A phenylalanine on a helix of the target lay at the center of the binding site, with both helices of a 78-residue minibinder resting against it. The target was a BRCT domain of the Arabidopsis thaliana protein At4g02110. Every structure and outcome described here was computed, and none was measured.

Target sequence: FQDQEHEPKFFIVSGPRSQRNEYQQIIRRLKGKCCRDSHQWSYQATHFIAPEIRRTEKFFAAAASGSWILKTDYVADSKEAGKLLQEEPYEW

Starting binder: SNLSPAEAAYLARDMRLFRKAIRTAKAVIRFLEGSGDDSLAARGMYRRLRRWLPVLKPLLREAKAAAGDNEPDESLKD

Modelled complex:
Amino acid sequence: FQDQEHEPKFFIVSGPRSQRNEYQQIIRRLKGKCCRDSHQWSYQATHFIAPEIRRTEKFFAAAASGSWILKTDYVADSKEAGKLLQEEPYEW
Amino acid sequence: SNLSPAEAAYLARDMRLFRKAIRTAKAVIRFLEGSGDDSLAARGMYRRLRRWLPVLKPLLREAKAAAGDNEPDESLKD
């Protein structure tokens, strides 16, 4: 029970403001960290959550840094599960 | 076609960002291929970089076409 490996997961969320706020709240409740500057990429970020792939600075920075680039279903399904899920099934 | 100054400025910014992203991705891929780092983090990063690099190049090509930029581009070479 004390041998669990915990890796920090640091999220940037893209999309409409009300949706970003909702998903950021969910992520924080599930012990994830969110970048406060949702309009700029942080090089500490490990996860990029987006409702669509758009030509934005955040998307290009995430892609160039090898970050997870995930659909918003990741957050919704993680909420239902009560924990941050495995990322691979939610990749764009 | 004739671009407004604002449109030209946006395209120039996009092309700079796309070139930086492509060059960064290529540099990290080459480093990982040569480093022998077989950690889970390195393998995951390598896989995701290889996944998205093919998407970044066409986006740069689109921006160049929109700007009328027909010059050879080092970022698009392999």

That phenylalanine, target F60, met F18 and A21 from the binder's first helix and L56 and L59 from its second. Binder W52 lay among target I53, F59, A63, I69 and W92. Salt bridges joined binder R47 to target E91 and binder E62 to target R55. This design served as the current lead until a variant ranked better.

## Variant 1: R48A

The replacement R48A, in the binder's second helix, was predicted to impair binding. The arginine had hydrogen-bonded to the backbone of target G66 and lain against G66 and W68. An alanine side chain can neither donate that bond nor reach as far, which probably explained the loss, although the variant could not be placed reliably on the target.

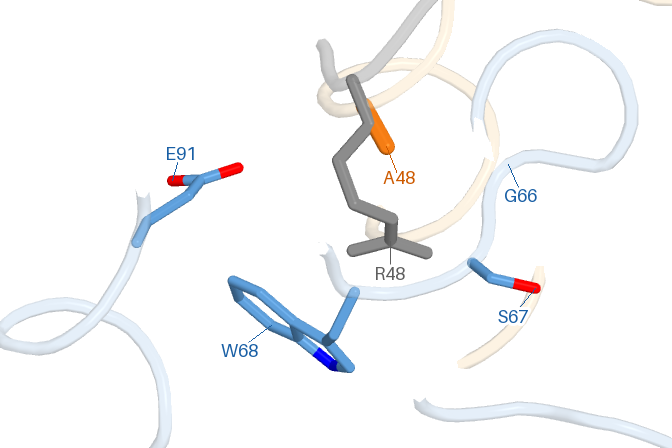
R48A near target G66, S67, W68 and E91, with the old side chain gray, the new one orange and target residues blue. The close-ups each come from a single predicted structure, whose polar contacts are dashed; the text goes by what most predictions agree on, which may be fewer bonds.

## Variant 2: L17K and R48E

Combining L17K in the first helix with R48E ranked worse. Binder L17 had rested on target E57, with which a lysine might pair, but no dependable arrangement emerged. Glutamate cannot replace arginine as a donor to the target G66 backbone, a plausible cost that could not be separated from the effect of L17K.

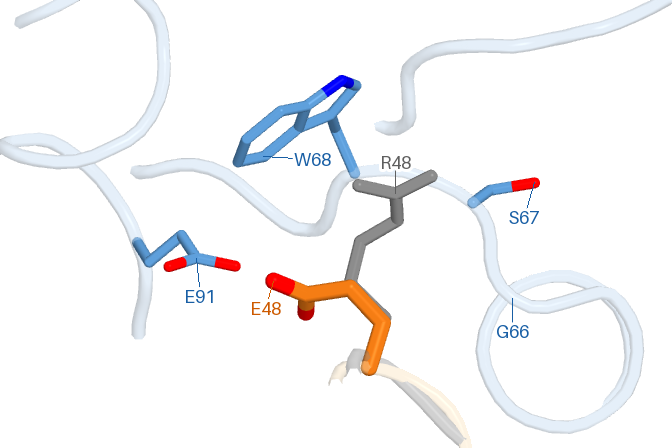
R48E, with the variant overlaid on the earlier design's pose, near target G66, S67, W68 and E91.

## Variant 3: L17R and A21V

Together, L17R and A21V in the first helix were predicted to impair binding. The leucine had touched target E57 and the alanine target F60, while the new contacts were uncertain. A branched valine may have crowded the F60 ring, but either replacement could have been responsible.

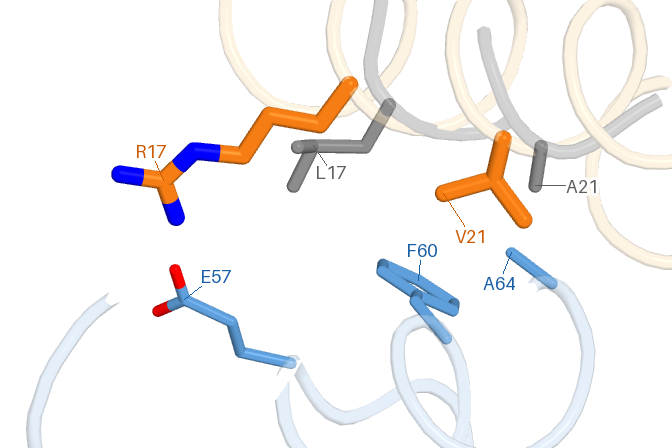
A21V and L17R beside target E57, F60 and A64.

## Variant 4: L49F

With L49F in the second helix, the binder ranked worse. Leucine had fitted against target A64 and G66, small residues that let a partner approach the backbone closely. A rigid aromatic ring was perhaps too large there, though the modelled complex was too uncertain to show a clash.

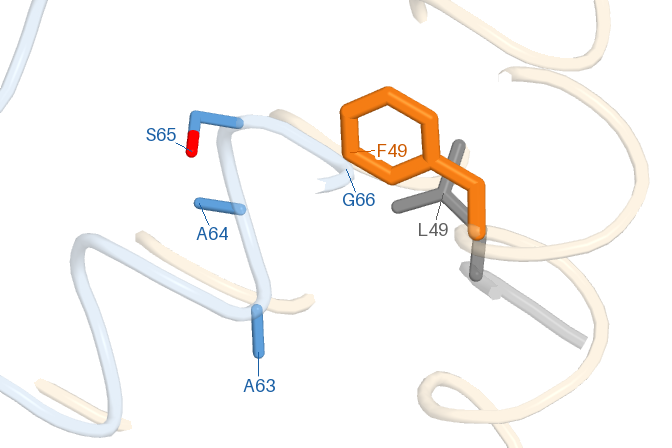
L49F beside target A63, A64, S65 and G66.

## Variant 5: R48T

R48T ranked worse than the current lead, which was still the starting design. No trustworthy binding geometry was obtained. Threonine can donate a hydrogen bond, but it was probably too short to reproduce arginine's bond to target G66 or its contact with W68.

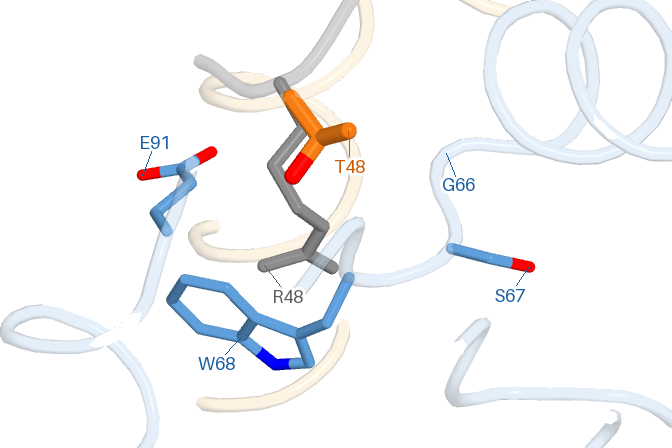
R48T near target G66, S67, W68 and E91.

## Variant 6: L59Y

The replacement L59Y, in the second helix, was predicted to improve binding and was carried forward. Tyrosine lay against target R55 and F60, just as leucine had. Since the partners were unchanged, the gain may have come from the ring itself, which suits both a neighboring aromatic group and the flat, charged end of an arginine.

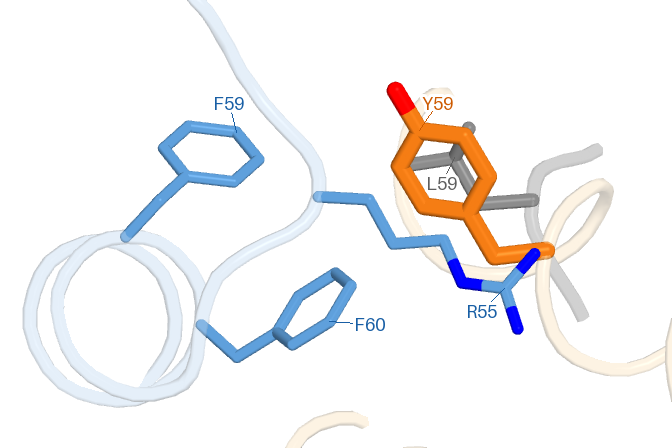
L59Y beside target R55, F59 and F60.

## Variant 7: F18R and L56G

Pairing F18R in the first helix with L56G in the second ranked far worse than the current lead. Binder F18 had touched target F60, and L56 had covered F60 and A63. The variant had no reliable placement. It probably suffered from a charge on a nonpolar surface, from the gap and helix flexibility that glycine brings, or from both.

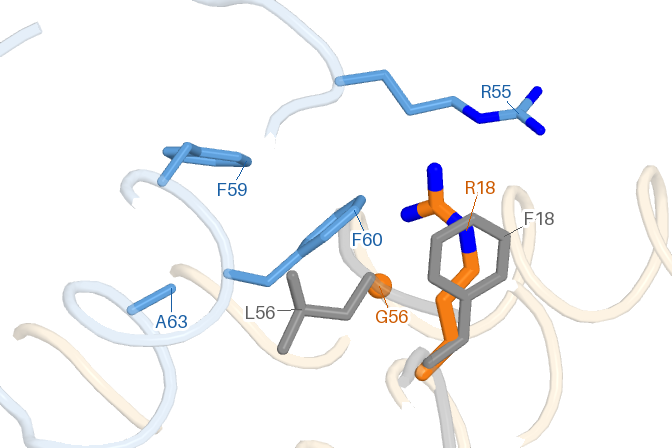
L56G and F18R, with the variant overlaid on the earlier design's pose, near target R55, F59, F60 and A63.

## Variant 8: D14Q and R51K

D14Q in the first helix and R51K in the second together ranked far better, and both entered the current lead. Binder D14 had made no steady contact, whereas Q14 grazed target R55. Binder R51 had only brushed target W92, whereas K51 hydrogen-bonded to its backbone. The shorter lysine may have positioned its charged tip more suitably, but neither replacement was tested alone, so the gain belonged to the pair.

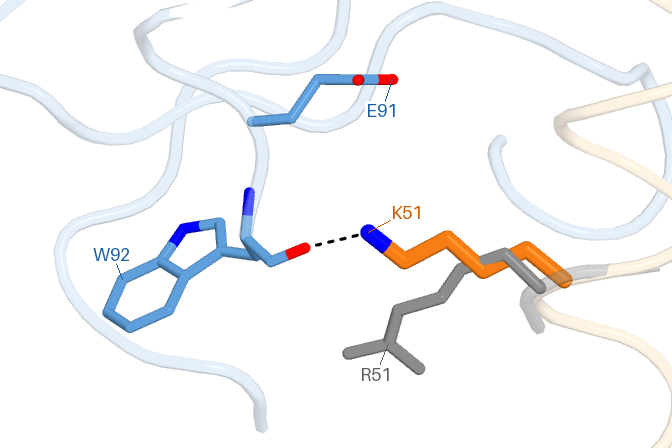
R51K beside target E91 and W92.

## Variant 9: L17R and M45S

L17R, this time with M45S in the second helix, was predicted to impair binding greatly. Where leucine had rested on target E57, arginine formed a salt bridge with it and also touched F60. Binder M45 had skimmed target S65 and G66, and serine kept only a faint contact with G66. These contacts did not explain so large a loss, but they showed that a new salt bridge was no guarantee of a better variant.

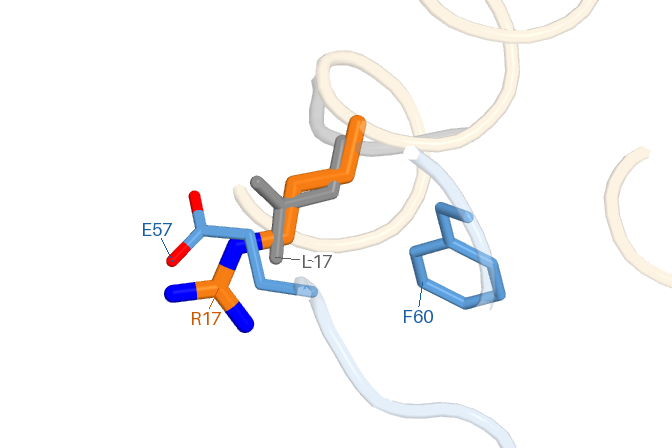
L17R beside target E57 and F60.

## Variant 10: L49Y

The L49Y variant ranked far worse. Leucine's fit against target A64 and G66 gave way to an ill-defined complex. Tyrosine and phenylalanine had now both fared poorly here, suggesting that the trouble lay in their shared ring more than in the hydroxyl group.

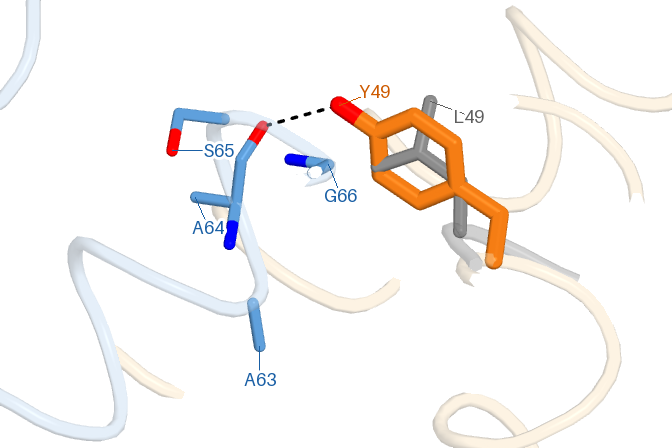
L49Y beside target A63, A64, S65 and G66.

## Variant 11: T24R

T24R, in the first helix, left the ranking about the same and was not kept. Threonine had touched target A64, while arginine reached target Y43 instead. The exchange of one contact for another apparently brought no net benefit.

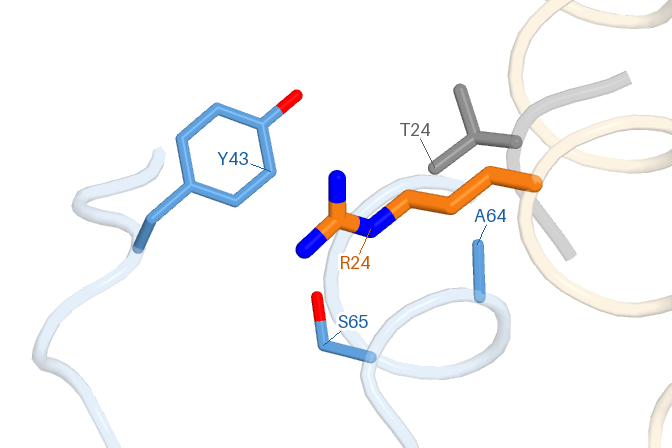
T24R near target Y43, A64 and S65.

## Variant 12: A25Y

Introducing A25Y into the first helix was predicted to impair binding severely. Alanine had made only marginal contact with target A64, and the tyrosine's contacts could not be assigned with confidence. The space between the proteins there may have been unable to hold a broad, rigid ring.

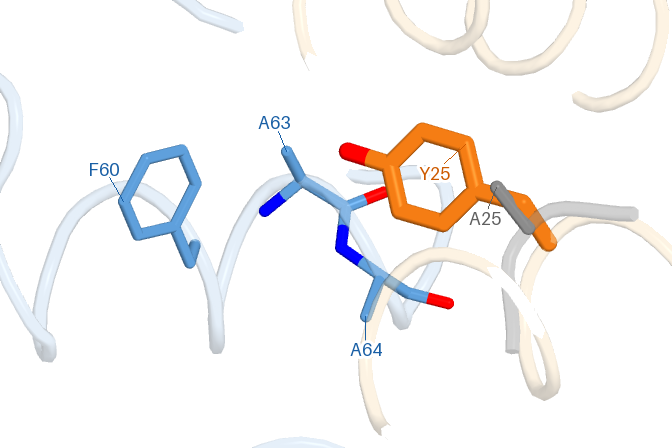
A25Y near target F60, A63 and A64.

## Variant 13: E62K

The charge reversal E62K, in the second helix, ranked far worse. Glutamate had formed a salt bridge with target R55. Lysine still lay against that arginine but brought a positive charge close to it, so the likely cause was an attraction turned into a repulsion.

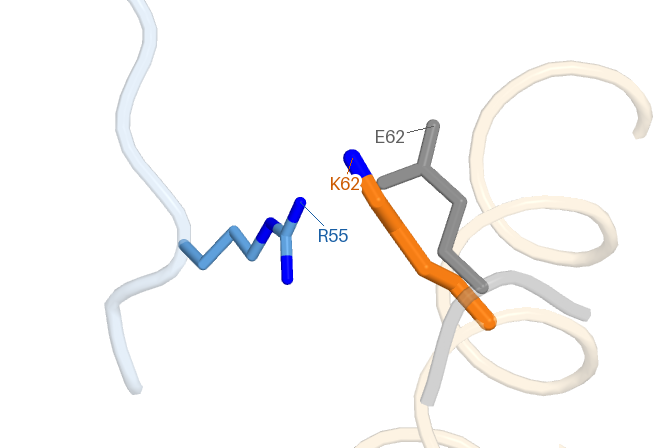
E62K beside target R55.

## Variant 14: F18L

F18L was predicted to improve binding greatly, and this variant became the current lead. Leucine kept the contact that phenylalanine had made with target F60. One helical turn away, binder Q14 gained a hydrogen bond to the backbone of target R55 and a contact with F60. The smaller side chain, still nonpolar, may have let the first helix settle more snugly, so that the benefit appeared at a neighbor.

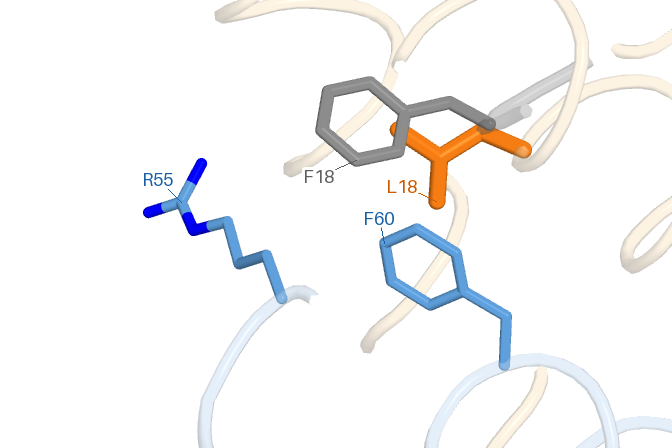
F18L beside target R55 and F60.

## Variant 15: K20W

With K20W in the first helix, predicted binding was essentially unchanged, and lysine was retained. It had scarcely reached target Y43, whereas tryptophan lay on target A61 and A64. Covering these small side chains seemed to add little.

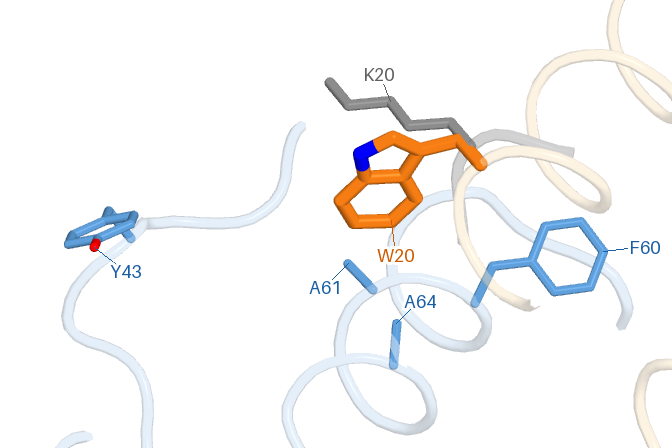
K20W near target Y43, F60, A61 and A64.

## Variant 16: T24M

T24M ranked about level with the current lead and was set aside. Methionine preserved threonine's contact with target A64 and added one with Y43. Taken with T24R, this suggested a position tolerant of quite different side chains.

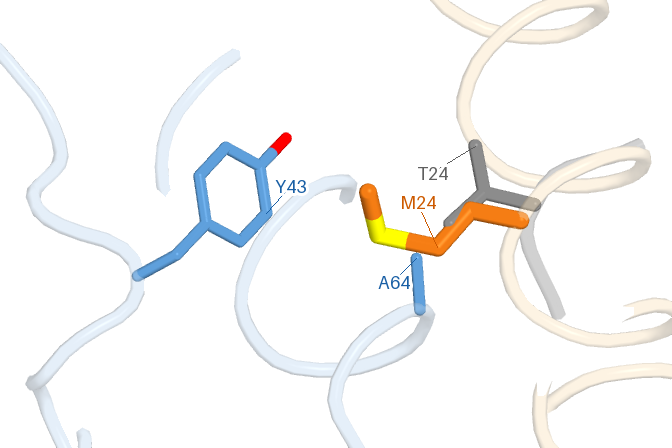
T24M beside target Y43 and A64.

## Variant 17: A25M

The replacement A25M made no appreciable difference to the ranking and was not adopted. Alanine's light touch on target A64 became fuller contact with A63 and A64, and binder L56 gained contact with target F59. Flexible methionine could presumably bend into a space that tyrosine could not, although filling it brought no predicted advantage.

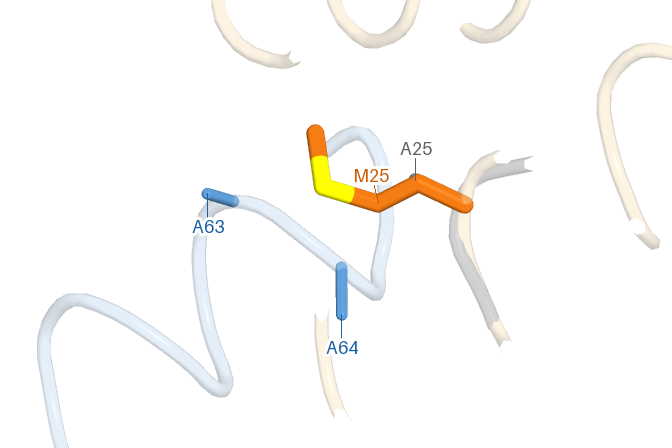
A25M beside target A63 and A64.

## The resulting design and the target's preferences

The best design was variant 14, which carried D14Q, F18L, R51K and L59Y. It ranked far better than the start, and its interface was modelled with confidence.

Final binder: SNLSPAEAAYLARQMRLLRKAIRTAKAVIRFLEGSGDDSLAARGMYRRLRKWLPVLKPYLREAKAAAGDNEPDESLKD

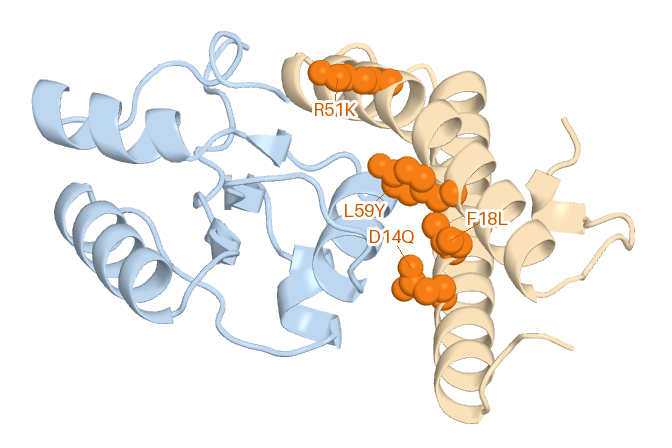
The whole final complex, with the target pale blue, the binder pale orange and the side chains that differ from the start as orange spheres.

The predictions favored a closely fitted nonpolar core around target F60, formed by binder L17, L18, A21, L56 and Y59. Leucine was preferred to phenylalanine at position 18, and tyrosine to leucine at 59, so the best size depended on the position. Binder L49 suited the surface at target A64 to G66. Binder W52, never varied, occupied the adjoining hydrophobic patch.

Around this core, the favored design reached the target backbone with long hydrogen-bond donors: Q14 to target R55, R48 to G66 and S67, and K51 to W92. It also matched charges, pairing binder R13 with target E57, R47 with E91 and E62 with R55, although only the last pair was tested.

The predictions argued against aromatic rings at binder positions 25 and 49, short side chains at 48 and a positive charge at 62. Positive residues at 17 or 18, along with A21V, M45S, R48E and L56G, were disfavored only as members of pairs. Added contacts from tryptophan at 20 or methionine at 24 or 25 were tolerated, but brought no predicted gain in binding.